# Designing a minibinder against an actinomycete DUF3168 protein

The site on this DUF3168 domain-containing protein from Actinomycetes posed a mixed chemical problem. A helix presented small alanines among charged and aromatic side chains, with loops and strands alongside, so a binder had to cover nonpolar surface while accommodating the polar groups around it. All structures and binding outcomes described here were computed, and none was measured.

Target sequence: MSTAAVPLLTAIFARLSGSAALQARGVRVYDEVPETAVTPYVTLGDPSELPSDQHDAQGLDVDLDLHVWSRYRGYKEAAEIVALLHAELDRKPLPVDGFTNVSIAAGGARYMRDPDPELRHGVAPFRVWLTVDSTP

Starting binder, 68 residues: GEEELIELQMRLSIEAFKELYPDEELTEEDLEELREYLEENIEDIREDPYDFAYVAASHLNAIKRARQ

The two are predicted to dock like this:
């Protein structure tokens, strides 16, 4: 069974890193957050994959959370960035190497305070469906 | 009272939604769902009404996307 984790995260990282809207707000996207990171920024969560049986093909059903980190006092900045993540990803074409019929949909948002009292945390869940490309 | 707070919050949340999702339409069904959500979360609204508007707007978007 092929795993989609690396190619999916690669595709999402590229899409978001190239986003003019995120760049205009000074939002950096990280896979691994450097100690010198400045808010606001987005981090990619770990994907969770399950087989999704299909009549003619191997499918994968993947859950992935994107995380927004903000020091704005309140949730407005985090919510604005989540909306940009939705605009870049929700039901948009997303080529993923080694897979076909890729579909991605936003699953809403959650907002919470971090143990660091000045840090606001937004979580944007996404659901992804992919078909393994078995072409020889 | 509570009803007046909910009406104010409806206006704030609708404005936040239009700011966050300017290309999305709001239907009568959307507004009914929003009101129910606000009524269920009245204590959070009292804590910070302006900030909760953005939380509510994000929730409304999730409801709309689930129907599509």
């Amino acid at each position: 069974m092929s795993t989609a984790a690396v190619p999916l995260l690669t595709a999402i990282f590229a899409r978001l890193s190239g986003s003019a809207a995120l760049q205009a707000r000074g939002v950096r996207v990280y896979d691994e957050v450097p100690e010198t990171a400045v808010t606001p920024y987005v981090t990619l969560g770990d994907p969770s994959e399950l087989p999704s049986d299909q009549h003619d093909a191997q499918g994968l059903d993947v859950d992935l959370d994107l995380h927004v980190w903000s020091r704005y006092r309140g949730y407005k900045e985090a919510a604005e960035i989540v909306a940009l993540l939705h605009a870049e990803l929700d039901r948009k074409p997303l080529p993923v190497d080694g897979f076909t019929n890729v579909s991605i949909a936003a699953g809403g948002a959650r907002y919470m305070r971090d143990p660091d009292p000045e840090l606001r945390h937004g979580v944007a869940p996404f659901r992804v469906w992919l078909t393994v490309d078995s072409t020889p | 009272g509570e009803e007046e707070l909910i009406e104010l919050q409806m206006r704030l949340s609708i404005e936040a939604f239009k700011e966050l999702y300017p290309d999305e339409e709001l239907t009568e069904e959307d507004l009914e769902e929003l009101r129910e959500y606000l009524e269920e979360n009245i204590e959070d609204i009292r804590e910070d009404p302006y900030d909760f508007a953005y939380v509510a707007a994000s929730h409304l978007n999730a409801i709309k996307r689930a129907r599509q």

The starting design, which was the initial baseline, met the target through its third helix, the end of its first helix and adjoining loop residues. Each variant added one mutation to the baseline, meaning the best design so far. Mutations always refer to the binder.

## 1. S58T

Binder Ser58, in helix 3, packed against and hydrogen-bonded to target Tyr111. The predicted grip of the S58T variant neither tightened nor loosened, and the baseline stood. Threonine kept the hydrogen bond but packed on target Ala79, which binder Leu20 stopped touching. The added methyl probably just redistributed the packing.

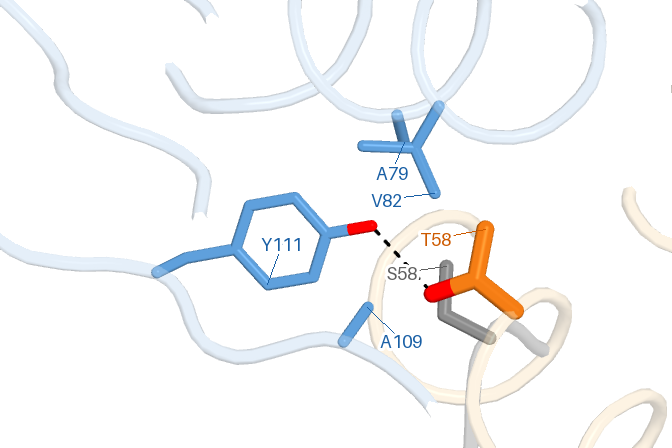
S58T beside target Ala79, Val82, Ala109 and Tyr111, with the old side chain gray, the new one orange and target residues blue. Only one of the repeated predictions is pictured each time, with dashes for its possible hydrogen bonds; a bond that most other predictions lack is treated as absent in the text.

## 2. N61S

Binder Asn61, in helix 3, only grazed target His86. The N61S variant tied the baseline on predicted affinity and was not kept. Serine also grazed His86, and binder Arg65 gained packing on that histidine. Apparently neither small polar residue contributed much.

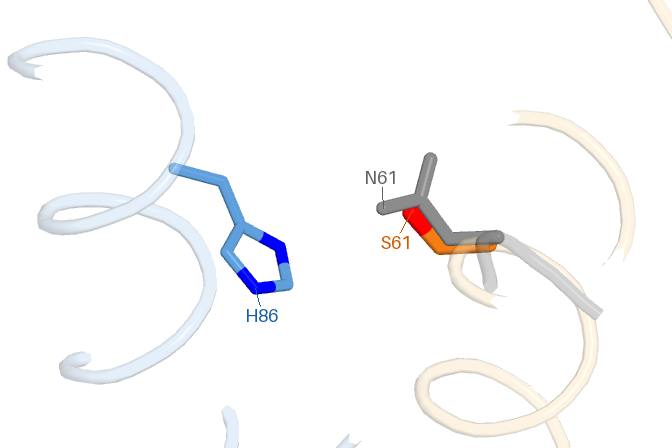
N61S with target His86.

## 3. L20Q

Binder Leu20, in helix 1, rested on target Ala79, Glu80 and Ala83. The L20Q variant was predicted to perform far worse than the baseline and was dropped. No reliable bound arrangement emerged. Alanine side chains offer an amide no hydrogen-bond partner, so this patch probably needed nonpolar cover.

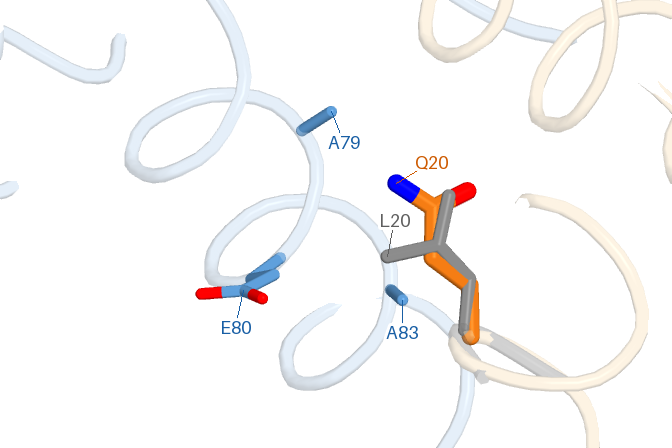
L20Q with target Ala79, Glu80 and Ala83.

## 4. Y54D

Binder Tyr54, in helix 3, lay against target Lys76. The modelled grip of the Y54D variant loosened sharply, and it was set aside. Its placement on the target was too uncertain to read contacts from. Although aspartate can pair with lysine, a short carboxylate presumably could not replace a broad ring lying along the lysine's chain.

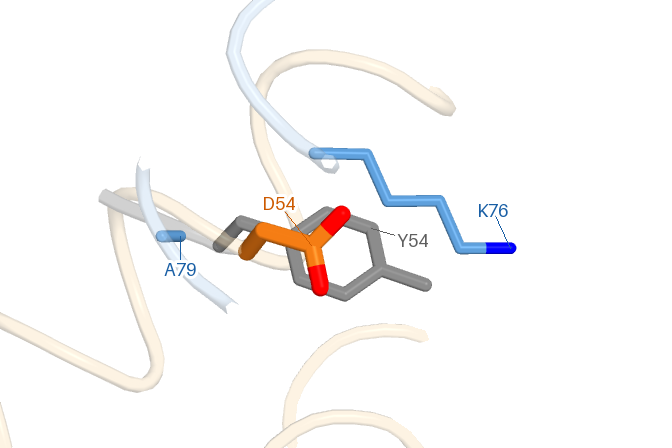
Y54D with target Lys76 and Ala79.

## 5. E19W

Binder Glu19, in helix 1, sat near the like charge of target Glu80. On computed affinity, the E19W variant drew level with the baseline, which remained in place. Tryptophan removed the charge pairing and hydrogen-bonded to Glu80. That this brought no gain suggested the repulsion had been mild, perhaps screened by solvent.

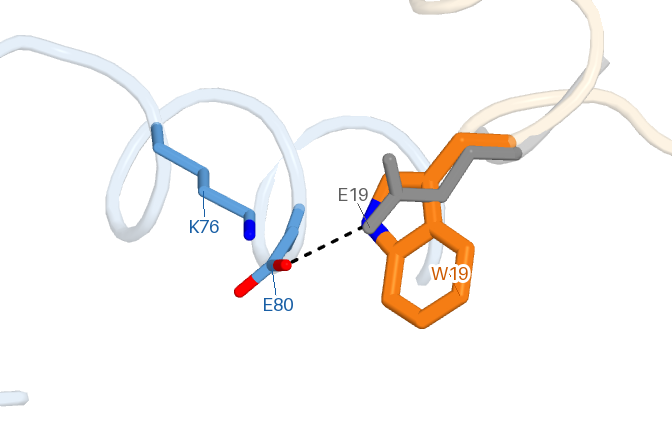
E19W with target Lys76 and Glu80.

## 6. Y21H

Binder Tyr21, in the loop after helix 1, packed on target Ala83 and hydrogen-bonded to target His86. Predicted performance fell below the baseline's with Y21H, which was not retained. The variant could not be placed on the target with confidence. Histidine's smaller, more polar ring may have been unable to cover the alanine while reaching His86.

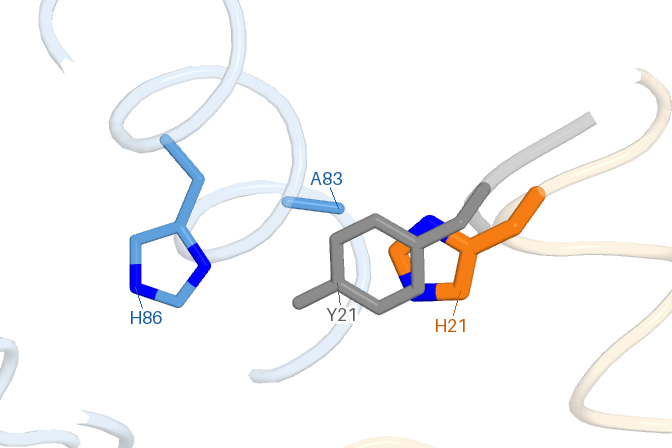
Y21H with target Ala83 and His86.

## 7. V55E

Binder Val55, in helix 3, packed against target Tyr75 and Tyr111. The expected grip of the V55E variant loosened, so valine stayed. Glutamate left Tyr75, packed on target Arg110 and Tyr111, and hydrogen-bonded to the Tyr111 backbone.

The binder also shifted. Its Tyr54 and Arg65 gained packing on target Ala79 and Asp90, respectively, while its Leu20, Asp51 and Ser58 lost packing on target Ala83, Gly74 and Tyr111. A charge probably suited the spot between the tyrosines poorly, unsettling the wider fit.

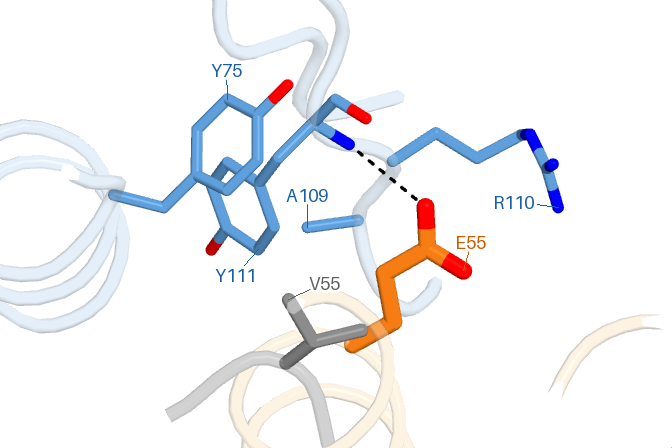
V55E with target Tyr75, Ala109, Arg110 and Tyr111.

## 8. L26P

Binder Leu26, in the loop between helices 1 and 2, made no sustained contact with the target. The L26P variant won on predicted affinity by a wide margin and became the baseline. Proline made no sustained contact either, so the contacts did not explain the gain. Its ring restricts the backbone and may have steadied the loop leading from Leu20 and Tyr21.

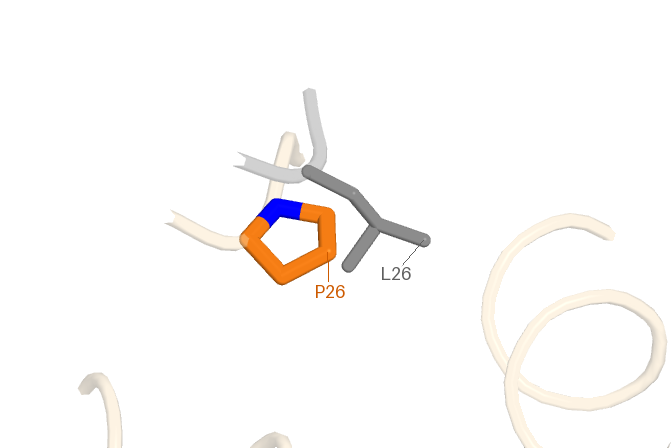
L26P, with no target residue near enough to be drawn.

## 9. Y54M

In the Pro26 baseline, binder Tyr54 still packed on target Lys76. The Y54M variant was modelled to perform far worse and was discarded. Methionine touched both Lys76 and target Glu80, so reaching more of the target was not enough. Together with the aspartate result, this pointed to a need for a flat, rigid ring.

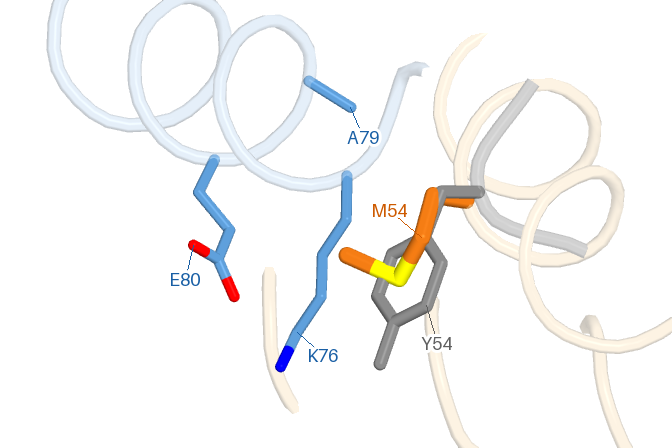
Y54M with target Lys76, Ala79 and Glu80.

## 10. D51E

Binder Asp51, in helix 3, packed on target Gly74 and Tyr75, and in this baseline hydrogen-bonded to the backbone of Tyr75 and Lys76. The predicted grip slackened greatly with D51E, and aspartate stayed. Glutamate kept the Gly74 contact and the Tyr75 bond but lost the Tyr75 packing and the Lys76 bond. Backbone NH groups at the start of a helix welcome a carboxylate, and the extra methylene probably carried it out of position.

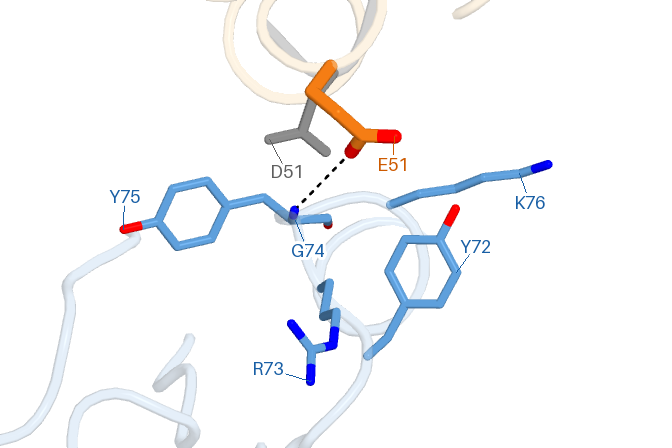
D51E with target Tyr72, Gly74, Tyr75 and Lys76.

## 11. Y54F

Y54F removed only the hydroxyl from binder Tyr54, the residue lying on target Lys76. The variant matched the baseline on computed affinity and did not replace it. Phenylalanine preserved the Lys76 packing. Set beside aspartate and methionine, it implied that the aromatic ring mattered and the hydroxyl was dispensable.

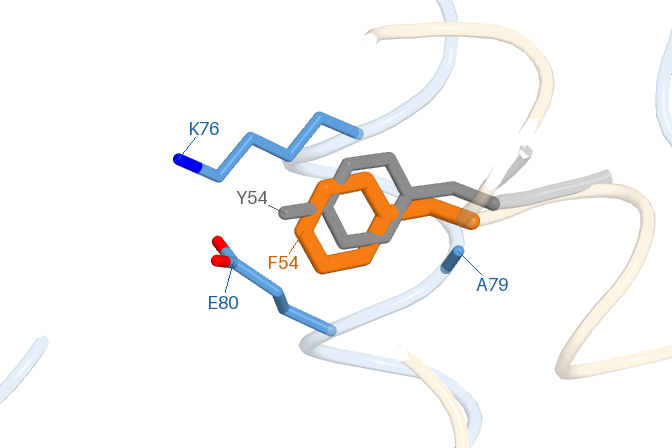
Y54F with target Lys76, Ala79 and Glu80.

## 12. N61F

Binder Asn61 still made only glancing contact with target His86. The N61F variant was predicted to outperform the baseline and took its place, carrying Pro26 along. Phenylalanine packed against His86. Its large ring probably covered surface that asparagine and serine had barely reached.

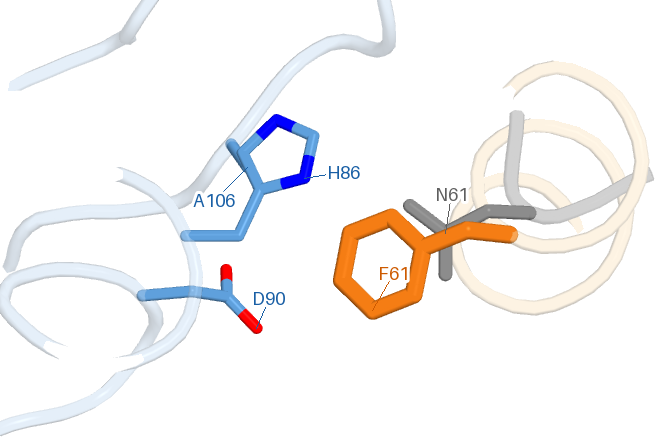
N61F with target His86, Asp90 and Ala106.

## 13. S58T

S58T was tried again, now alongside Pro26 and Phe61, with binder Ser58 still packed on and hydrogen-bonded to target Tyr111. The modelled grip was essentially unchanged, and serine stayed. Threonine again kept the bond and took over target Ala79 from binder Leu20, while binder Phe61 gained contact with target Asp90. The methyl seemed tolerated but unhelpful in both settings.

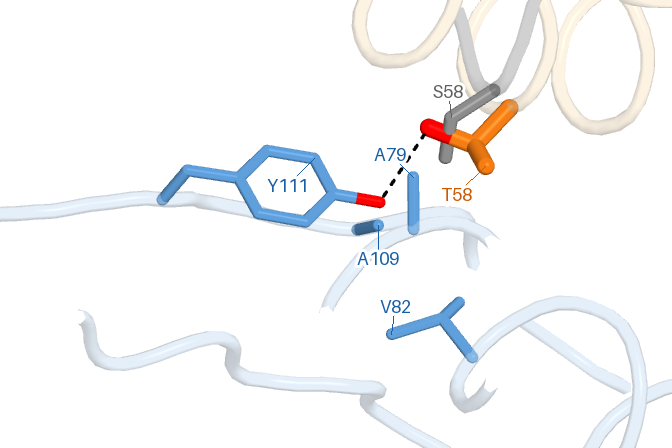
S58T with target Ala79, Val82, Ala109 and Tyr111.

## 14. R65N

Binder Arg65, late in helix 3, formed a salt bridge with target Asp90 but lay near the positive charge of target Arg91. The R65N variant tied on predicted affinity and was not adopted. Asparagine hydrogen-bonded to Asp90 and to the backbone of target Ala106. These bonds, with the relief from repulsion, may have offset the lost salt bridge.

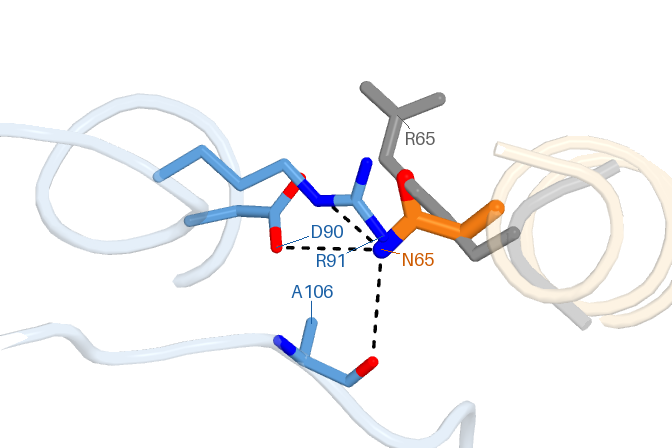
R65N with target Asp90, Arg91 and Ala106.

## 15. D51N

D51N neutralized binder Asp51, which sat on target Gly74 and Tyr75 and bonded to the backbone of Tyr75 and Lys76. Computed performance was worse than the baseline's, and the variant was dropped. Like glutamate, asparagine kept the Gly74 contact and Tyr75 bond while losing the Tyr75 packing and Lys76 bond. One substitution changed length and the other charge, so the site appeared to need both aspartate's reach and its carboxylate.

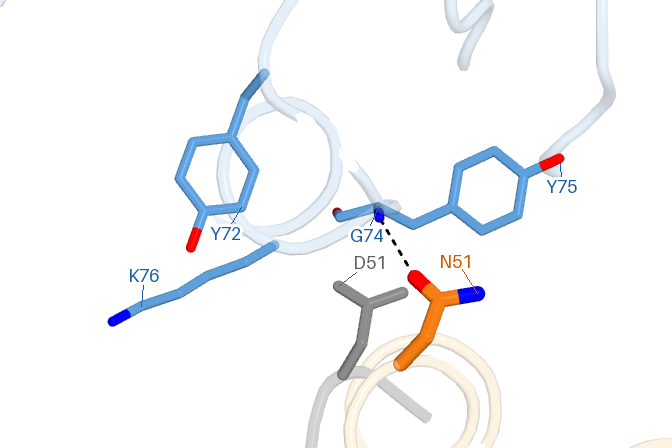
D51N with target Tyr72, Gly74, Tyr75 and Lys76.

## 16. D30T

Binder Asp30, in helix 2, had no lasting contact with the target. The expected grip of the D30T variant was neither firmer nor weaker, and the baseline held. Threonine also stayed clear of the target, consistent with a position that had little bearing on the interface.

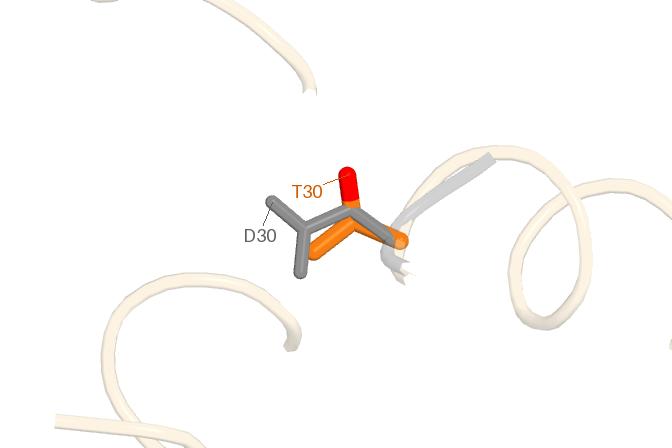
D30T, with no target residue within drawing range.

## 17. A62L

Binder Ala62, in helix 3, brushed target Gly108. The A62L variant lost to the baseline on predicted affinity, so alanine remained. Leucine packed on target Gly107 and Gly108, but the added contact did not explain the loss. Glycines allow a helix to approach closely, and a bulky side chain may have hindered that approach.

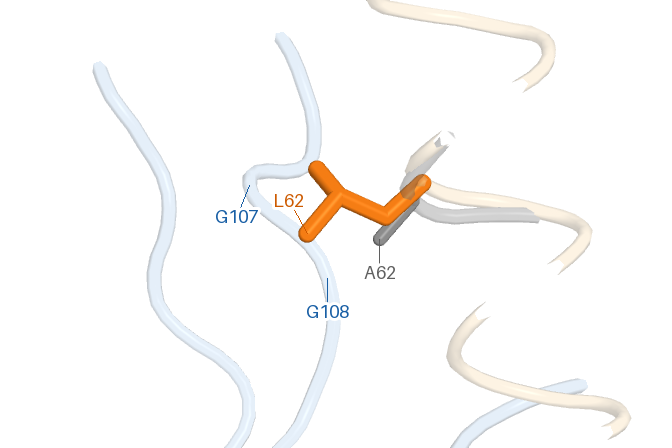
A62L with target Gly107 and Gly108.

## 18. Y21Q

In this baseline, binder Tyr21 packed on target Ala83 and His86 and hydrogen-bonded to the histidine. The Y21Q variant was predicted to perform far worse and was rejected. Glutamine only skimmed these residues, and the hydrogen bond disappeared. As with histidine, hydrogen-bonding ability apparently could not substitute for tyrosine's size and reach.

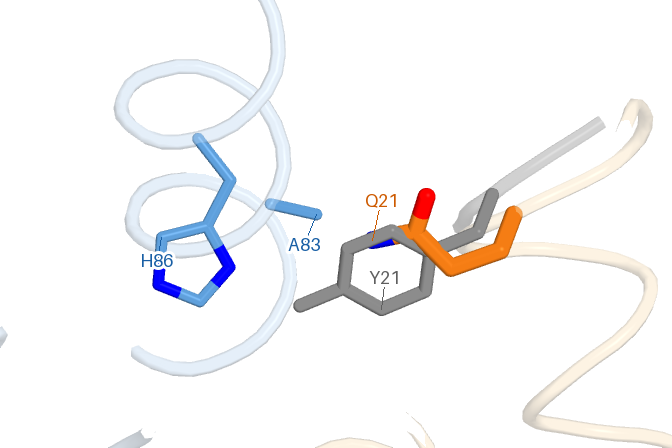
Y21Q with target Ala83 and His86.

## 19. S58Y

S58Y put a large ring in place of binder Ser58, the hydrogen-bond partner of target Tyr111. The modelled grip weakened severely, and the baseline was retained. Tyrosine packed on target Val82, His86, Ala109 and Tyr111, and binder Phe61 gained contact with target Ala106. However, the Tyr111 hydrogen bond vanished, as did the bond from binder Asp51 to the target Lys76 backbone. A space that accepted serine or threonine was probably overfilled, disturbing contacts further along the helix.

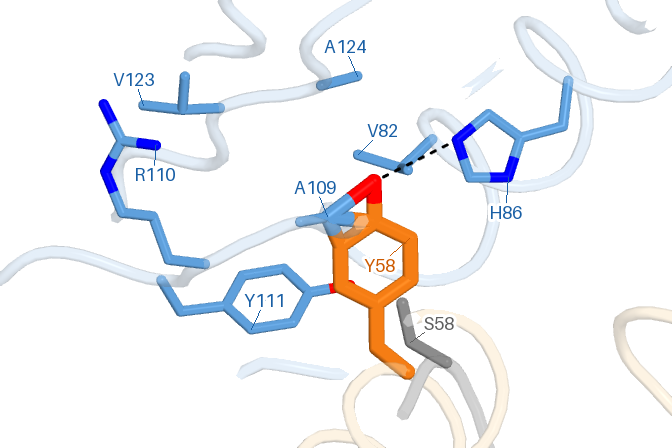
S58Y with target Val82, His86, Ala109, Arg110 and Tyr111.

## The resulting design

The best design carried L26P and N61F. It was predicted to bind far better than the starting design, and its interface was modelled with confidence.

Final sequence: GEEELIELQMRLSIEAFKELYPDEEPTEEDLEELREYLEENIEDIREDPYDFAYVAASHLFAIKRARQ

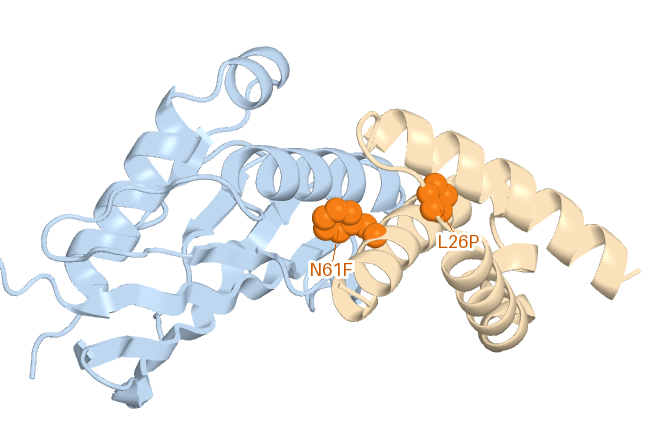
The whole final complex, with the target pale blue, the binder pale orange and the side chains that differ from the start as orange spheres.

## What this target wanted from a binder

The predictions favored nonpolar and aromatic cover along the target helix. Binder Leu20 covered target Ala79 and Ala83, a tyrosine or phenylalanine at binder position 54 lay on target Lys76, and binder Tyr21 and Phe61 met target His86. Next to that helix, binder Val55 supplied compact nonpolar packing against target Tyr75 and Tyr111.

The favored polar contacts were short and precise: aspartate at binder position 51 for the backbone of target Tyr75 and Lys76, and serine or threonine at 58 for target Tyr111. Away from the interface, proline was strongly favored at binder position 26, possibly for loop rigidity. Binder positions 19, 30 and 65 tolerated the one substitution tried at each.

The predictions argued against polar replacements at binder positions 20 and 55, exchanging Tyr21 for smaller polar residues, removing the ring at 54, altering the length or charge of Asp51, and placing large side chains at 58 or 62. Extra contact alone was a poor guide, since several variants touched more of the target and were still predicted to bind less well.